# Designing a nanobody against a small nuclear ribonucleoprotein

The target is a small nuclear ribonucleoprotein from Nitrososphaeria.

Target sequence: MSSPNNQSTNILHGSLNKDILLKLKGKRTIKGKLKSFDQYMNLTLENATEIFEGDKTQEMGEIFIKGENIVIIATD

Starting nanobody, numbered sequentially rather than by an antibody scheme: DVQLVESGGGLVQPGGSLRLSCAYSGSISGIVSMDWYRQAPGKERELVAGIDIGSSDYADSTNYADSVKGRFTISRDSAKNTVYLQMNSLKPEDTAVYYCNALLYLRGRVYNYWGQGTQVTVSS

Computed backbone of the complex, before any changes:
Amino acid sequence: MSSPNNQSTNILHGSLNKDILLKLKGKRTIKGKLKSFDQYMNLTLENATEIFEGDKTQEMGEIFIKGENIVIIATD
Amino acid sequence: DVQLVESGGGLVQPGGSLRLSCAYSGSISGIVSMDWYRQAPGKERELVAGIDIGSSDYADSTNYADSVKGRFTISRDSAKNTVYLQMNSLKPEDTAVYYCNALLYLRGRVYNYWGQGTQVTVSS
């Protein structure tokens, strides 16, 4: 399990209540509005949507993501 | 737009090696990952190897399909805007068209770009 550095936490502060993109283990891609996070990069997303090949999507609502499963956090 | 150009494919004997290159150019801001996929005749496209570039993490991370672990190595030269796939110990089962893919996140939107592919044939 990898832990994020302090720069990752600073970027997340700037992204609260904004859409972010996550790539998770298993090549999963999720976009959602960042509601909260902790020092271990566990995240809560609102209005989360999983994105599949062919532009197919699945609405997931509010979800909790354990930091250990996150490979990429992309922000604006 | 992002443009991806694959090269390095060819015909090789079983046990041989090839190195594929994917040169990427254009509006490359926002690339979050670069992946190699392959598609054999009559089969679905499958992930082979990937590099995740991550905006909040300085180190690239790599991943591989189980069928290629230990034989293939993905790498990136950011100065040349090129991703490589070093393919060793090639088997007839590796015969496929190999495609480069870039995943971008920009202005709240997700984009996927694909190259035209390069043929790899491992003769039996």
């Amino acid at each position: 399990m990898s832990s994020p550095n302090n720069q990752s936490t600073n970027i997340l502060h700037g992204s609260l209540n904004k859409d972010i993109l996550l790539k998770l283990k298993g090549k999963r891609t999720i976009k959602g509005k960042l509601k909260s996070f902790d020092q271990y990069m566990n995240l809560t997303l609102e209005n989360a949507t999983e994105i599949f090949e062919g532009d197919k999507t699945q609405e997931m609502g509010e979800i909790f993501i354990k930091g250990e499963n996150i490979v990429i956090i992309a922000t604006d | 737009d992002v443009q991806l150009v694959e090269s390095g494919g060819g015909l090789v004997q079983p046990g041989g090696s090839l190195r594929l290159s994917c040169a990427y150019s254009g509006s490359i801001s926002g690339i979050v990952s670069m992946d190699w996929y392959r598609q054999a005749p009559g089969k679905e496209r499958e992930l082979v190897a990937g590099i995740d570039i991550g905006s909040s993490d300085y180190a690239d991370s790599t991943n591989y399909a189980d069928s290629v672990k230990g034989r293939f190595t993905i790498s990136r030269d950011s100065a040349k805007n090129t991703v490589y796939l070093q393919m060793n110990s090639l088997k007839p089962e590796d015969t496929a068209v190999y495609y480069c893919n870039a995943l971008l996140y920009l202005r709240g939107r997700v984009y996927n770009y694909w190259g035209q592919g390069t043929q790899v044939t491992v003769s039996s």

Nothing here is measured in a lab: every structure and every outcome is a computed prediction.

## 1. D35W + Y105S

Problem: Suppose D35W + Y105S is introduced into the binder. What happens to its binding?

Solution: It is predicted to weaken. In CDR1, D35 forms a salt bridge with target K27. In CDR3, Y105 hydrogen-bonds to the backbone of target D19 and rests against target I20, L21, K31, A74 and T75. The candidate cannot be placed reliably on the target, plausibly because it gives up both a charge pair and a broad ring. The starting design remains the parent sequence, on which the next swaps are made.

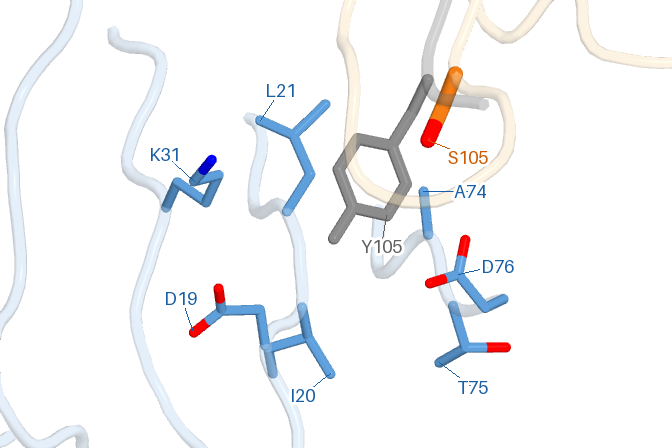
Y105S laid onto the parent's pose, with the old side chain gray, the new one orange, and target residues including D19, L21 and A74 blue. In every panel, a dashed line is a polar contact in that particular model; the text counts only contacts that most of the models share.

## 2. S55A + Y58R

Problem: Does S55A + Y58R weaken or strengthen binding to the target?

Solution: Neither; predicted binding is about steady, and the parent sequence stays. Both swaps lie in CDR2. Alanine loses the hydrogen bond from S55 to the backbone of target I73, while position 58 has no lasting contact before or after. A new salt bridge between binder D52 and target K27 may offset the loss.

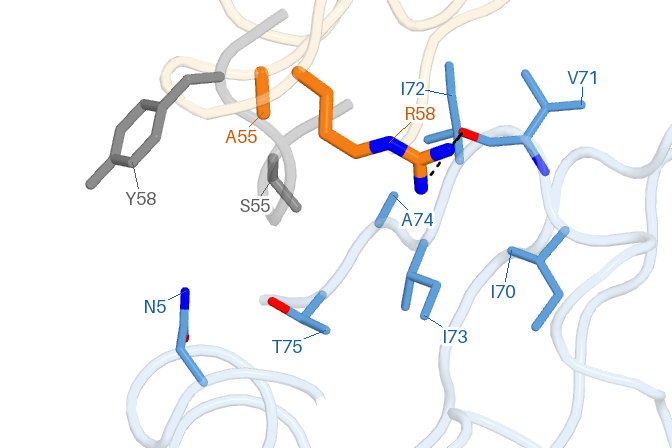
S55A and Y58R beside the target stretch from I70 to T75.

## 3. D52E + Y105F

Problem: If you try D52E + Y105F in the binder, what outcome do you anticipate?

Solution: A predicted improvement. In CDR2, the longer E52 keeps the salt bridge to target K23 and the contact with I72, and adds packing against target K23 and V71. F105 gives up the hydrogen bond to target D19 but covers the same patch, suggesting that the ring matters more than the hydroxyl. Either swap could be responsible, and both enter the parent sequence.

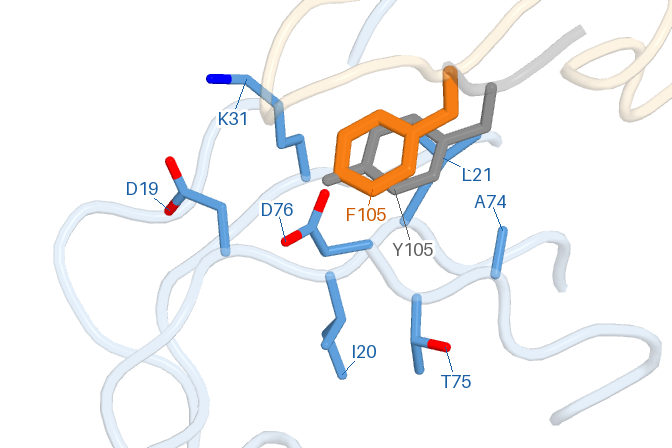
Y105F among target D19, I20, L21, K31, A74 and T75.

## 4. L103I + N112D

Problem: Is binding better after the CDR3 swaps L103I + N112D, or not?

Solution: Not; it is computed to be worse. Binder L103 leans on target K23, a contact that the differently branched isoleucine does not hold. Binder N112 only grazes target D55, and aspartate there brings like charges together. Lost packing and repulsion may both contribute, despite a hydrogen bond gained between binder S33 and target K23.

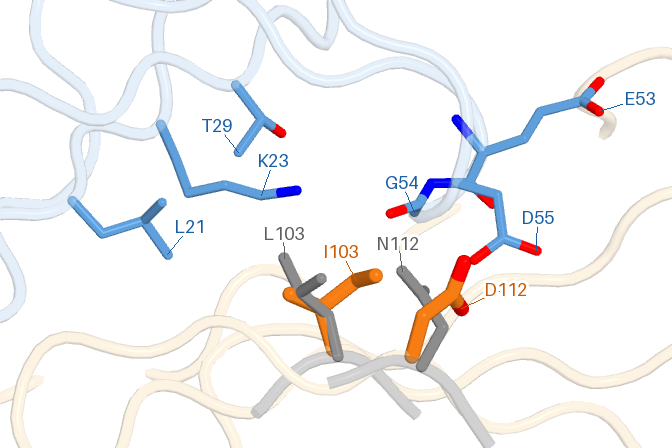
L103I and N112D with target K23, T29, E53 and D55.

## 5. F105L + V110L

Problem: Is the interaction with the target likely to be reinforced by F105L + V110L?

Solution: No, it is predicted to be severely undermined. In the parent's CDR3, F105 covers the patch around target L21 and A74, and V110 touches target I51. The candidate has no dependable bound arrangement. Both swaps stay hydrophobic, so shape probably matters here as well as greasiness.

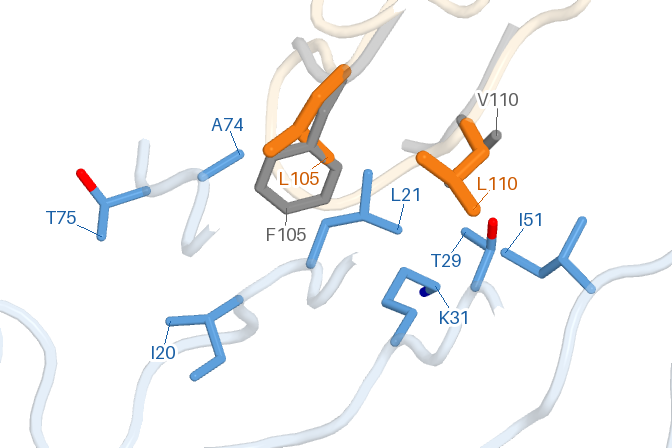
F105L and V110L laid onto the parent's pose, near target L21, I51 and A74.

## 6. V32I + F105Y

Problem: In your view, is V32I + F105Y a gain or a loss for binding?

Solution: Seemingly a loss, as modelled. Binder V32, in CDR1, sits against target L21 and K23, and F105 also meets L21. The candidate's placement is too uncertain to show new contacts. The starting design accommodates Y105, so the extra bulk of I32 is a reasonable suspect, though it is not tested alone.

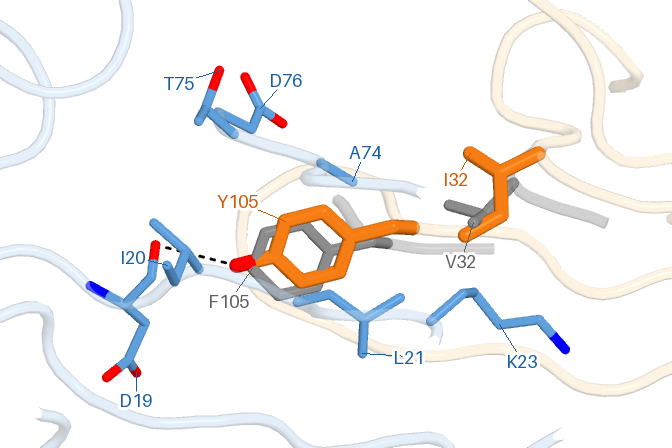
V32I and F105Y with target D19, L21, K23 and A74.

## 7. S55N

Problem: Suppose S55N is introduced into CDR2. What happens to binding?

Solution: It is predicted to improve greatly. In the current parent, S55 no longer holds a stable contact. Asparagine hydrogen-bonds to the backbone of target I73, probably helped by its longer reach. Binder Y58 also settles against target V71 and I72, and binder S33 bonds to target K23. Binder E52 leaves V71 and I72, and L103 leaves K23. This lone swap earns the credit and joins the parent sequence.

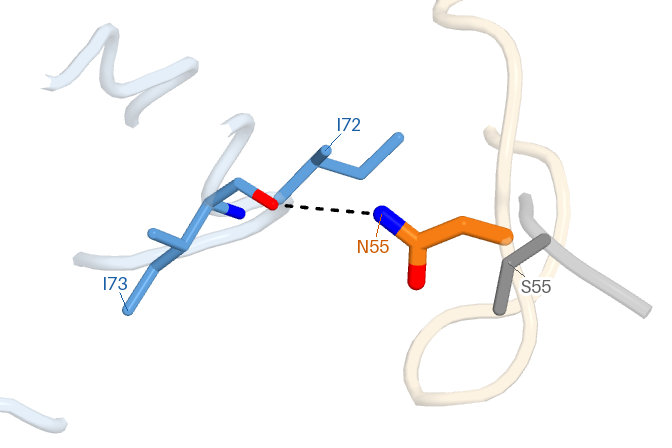
S55N beside target I72 and I73.

## 8. E52N + L104S

Problem: Does E52N + L104S weaken or strengthen binding?

Solution: It weakens predicted binding. Binder E52 now forms salt bridges with target K23 and K27, whereas neutral asparagine offers a hydrogen bond to K23 and packing against target I72. The bond from binder N55 to target I73 also disappears. Position 104, in CDR3, has no lasting contact either way, so the missing charge is the likelier cause.

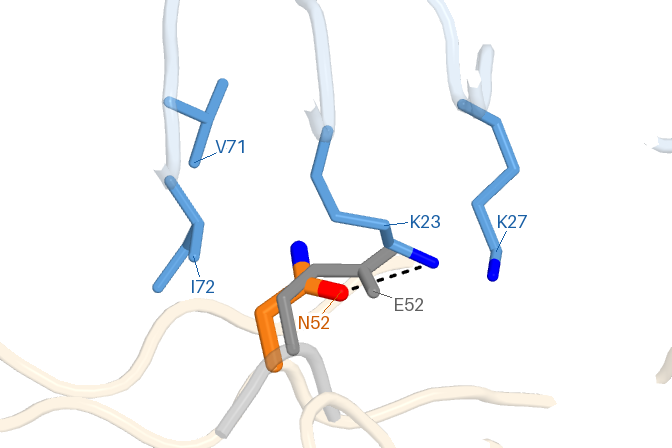
E52N with target K23, K27, V71 and I72.

## 9. Y58S + G108I

Problem: If you try Y58S + G108I, what do you anticipate for binding?

Solution: A steep predicted decline. Binder Y58 lies along the hydrophobic target stretch from I70 to I73, and little serine loses that contact. In CDR3, I108 keeps the backbone bond to target D76 and adds contacts with target D19 and K31. These apparently cannot make up for the missing ring and the hydrogen bonds lost at binder S33 and N55.

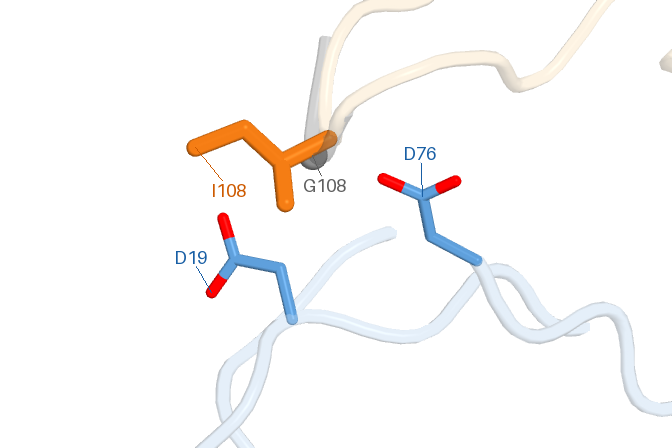
G108I beside target D19 and D76.

## 10. R107S + N112Q

Problem: Is binding better after R107S + N112Q, or not?

Solution: Not better; it is computed to be about unchanged. CDR3 position 107 bonds to target D76 through its backbone, which serine can do as well as arginine. Binder Q112 gains a hydrogen bond to the backbone of target F52, without evident net benefit. Neither swap is kept.

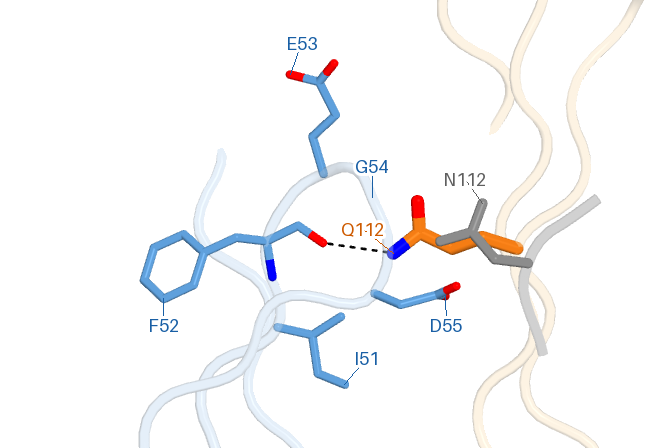
N112Q near the target stretch from I51 to D55.

## 11. Y58W + G108S

Problem: Is the interaction likely to be reinforced by Y58W + G108S?

Solution: No, it is expected to be undermined. Binder W58 touches target M41 and I73 but leaves I70, V71 and I72, suggesting that the larger ring fits this stretch poorly. Binder S108 adds hydrogen bonds to target K31 and D76, yet S33 and N55 lose theirs. As in candidate 9, replacing G108 may share the blame.

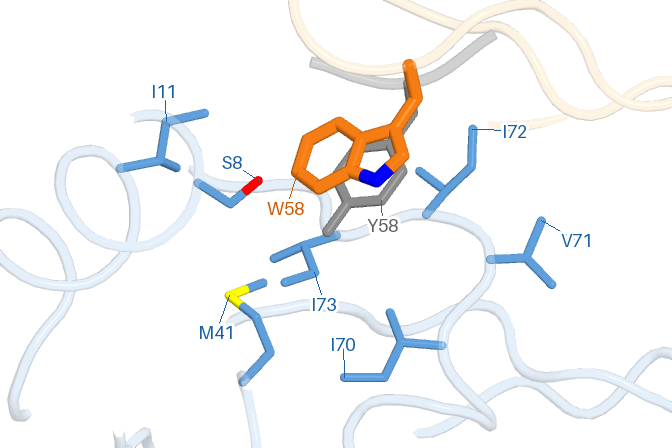
Y58W with target M41 and I70 to I73.

## 12. Y58F + L104R

Problem: Would you call Y58F + L104R a gain or a loss for binding?

Solution: A gain, by prediction. Binder F58 stays against target V71, I72 and I73, a nonpolar surface that may suit a ring without a hydroxyl. Binder D57 now meets target I11, and G108 gains a backbone bond to target K31. R104 makes no persistent contact but could act indirectly through CDR3. Both swaps pass into the parent sequence.

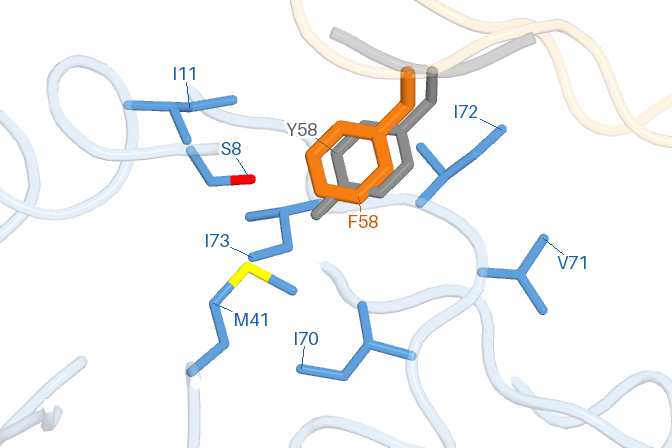
Y58F with target I11 and I70 to I73.

## 13. F58L + L103T

Problem: Suppose the binder receives F58L + L103T. What happens to its binding?

Solution: It is predicted to weaken sharply. Leucine loses the hold that F58 has on target V71, I72 and I73, while position 103 only brushes target K23 before and after. Binder V32 loses its packing and N55 its hydrogen bond. The ring's removal may unsettle the wider interface, and a new salt bridge from framework R45 to target E53 does not rescue it.

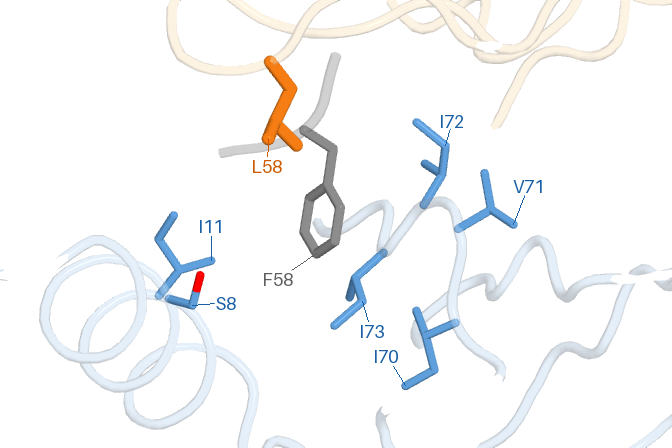
F58L near target V71, I72 and I73.

## 14. G50S + F58Y

Problem: Does the CDR2 pair G50S + F58Y weaken or strengthen binding?

Solution: It greatly weakens modelled binding. S50 hydrogen-bonds to target K27, which glycine hardly reaches, but binder D35 loses its salt bridge to that lysine. Y58 meets target Q7 instead of V71 to I73, and binder N55 loses its bond. Since tyrosine serves well in an earlier parent, S50 may be disturbing the arrangement around K27, although the swaps are not separated.

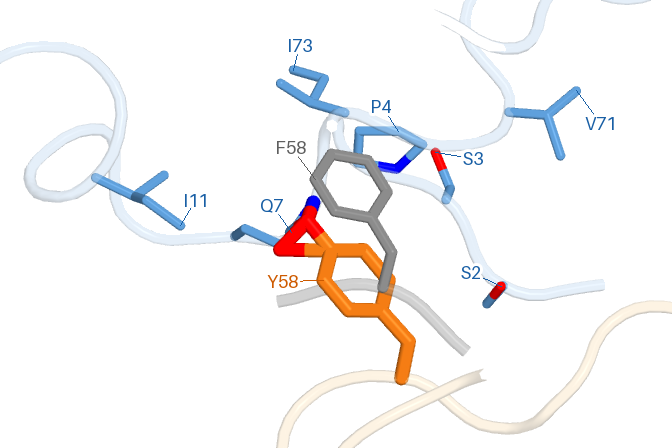
F58Y with target Q7, I11, V71 and I73.

## 15. D35E + N112T

Problem: If you try D35E + N112T, what outcome do you expect?

Solution: A decline in predicted binding. Binder E35 preserves the salt bridge to target K27. In this parent, N112 hydrogen-bonds to target D55, which threonine scarcely touches. That loss may explain the result, along with the lost contact between binder V32 and target K23, but a cost from the longer acid remains possible.

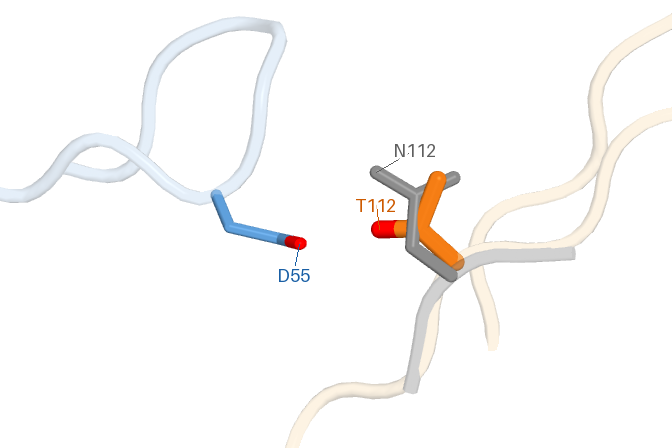
N112T beside target D55.

## 16. D35E + E52Y

Problem: Is binding better after D35E + E52Y, or not?

Solution: Not; it is predicted to be far worse. Y52 rests on target I72 but cannot replace the salt bridges from E52 to target K23 and K27. Binder E35 pairs with K23 instead of K27, the nanobody shifts, and its V32 and S33 lose their usual partners. As in candidate 8, the lysines seem to need an acid at binder position 52.

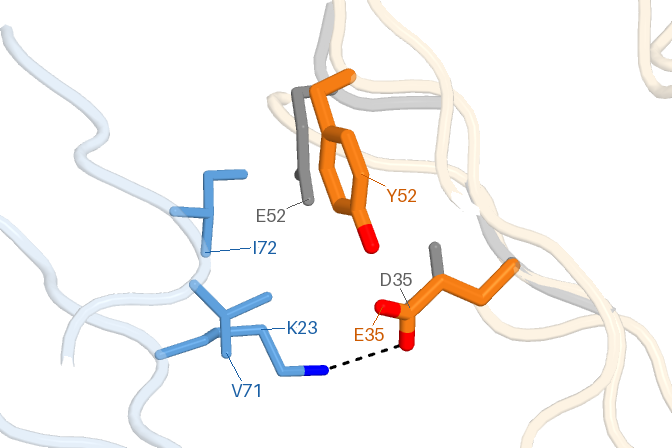
D35E and E52Y near target K23, V71 and I72, with the parent laid onto the new pose.

## 17. V32A + F105V

Problem: Is the interaction likely to be reinforced by V32A + F105V?

Solution: No, it is computed to be badly undermined. Binder V32 and F105 both press on target L21 and its surroundings, and both swaps shrink the side chain. No trustworthy placement emerges, plausibly because too little bulk remains to cover that patch.

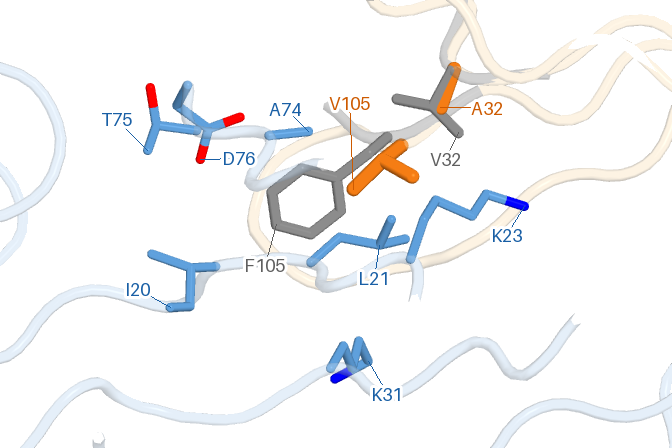
V32A and F105V laid onto the parent's pose, near target L21, K23 and A74.

## 18. N55F

Problem: In your view, is N55F a gain or a loss for binding?

Solution: A large predicted loss. Phenylalanine touches target I11, but its side chain cannot hydrogen-bond to the backbone of target I73. Binder D57 loses its own contact with I11, and V32 comes away from target L21 and K23. This single swap suggests that a well-placed polar group is worth more here than hydrophobic bulk.

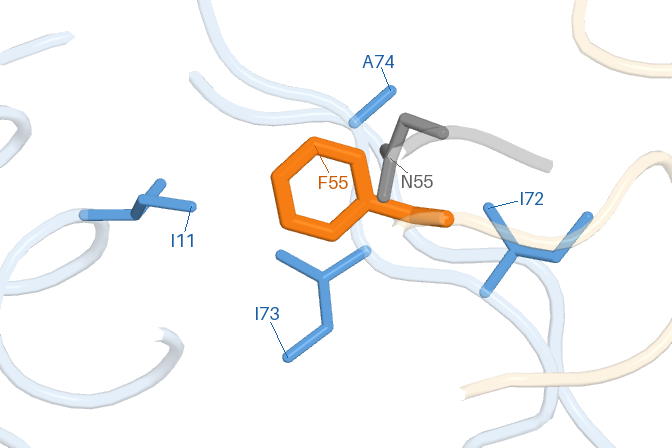
N55F with target I11, I72, I73 and A74.

## What the target wants from a binder

The best design is candidate 12, which carries D52E + S55N + Y58F + L104R + Y105F. It is predicted to bind far better than the start, and its interface is modelled with confidence.

Final sequence: DVQLVESGGGLVQPGGSLRLSCAYSGSISGIVSMDWYRQAPGKERELVAGIEIGNSDFADSTNYADSVKGRFTISRDSAKNTVYLQMNSLKPEDTAVYYCNALRFLRGRVYNYWGQGTQVTVSS

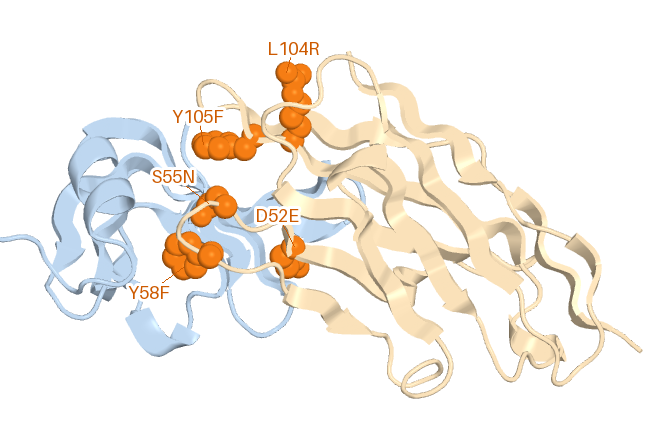
The whole final complex, with the target pale blue, the binder pale orange, and side chains that differ from the start as orange spheres.

The predictions favor acids facing target K23 and K27: aspartate at binder position 35 and glutamate at 52, supported by a hydrogen bond from S33. Along target V71 to I73, they favor asparagine at binder position 55 to bond with the backbone and phenylalanine at 58 for nonpolar packing. Of the retained swaps, only S55N shows its benefit in isolation.

Around target L21 and A74, they favor phenylalanine at binder position 105, with valine at 32 nearby. The rest of CDR3 adds backbone bonds from 107 and 108 to target D76, V110 against target I51, and N112 bonded to target D55.

The predictions argue against removing either acid, trading the rings at 58 and 105 for smaller side chains, putting a hydrophobic ring at 55, or placing a negative charge near target D55. Tryptophan at 58 and replacements of binder V32, G50, L103 or G108 also deserve caution, though that evidence comes from paired swaps. A new contact appears to be worth little when it costs the established ones.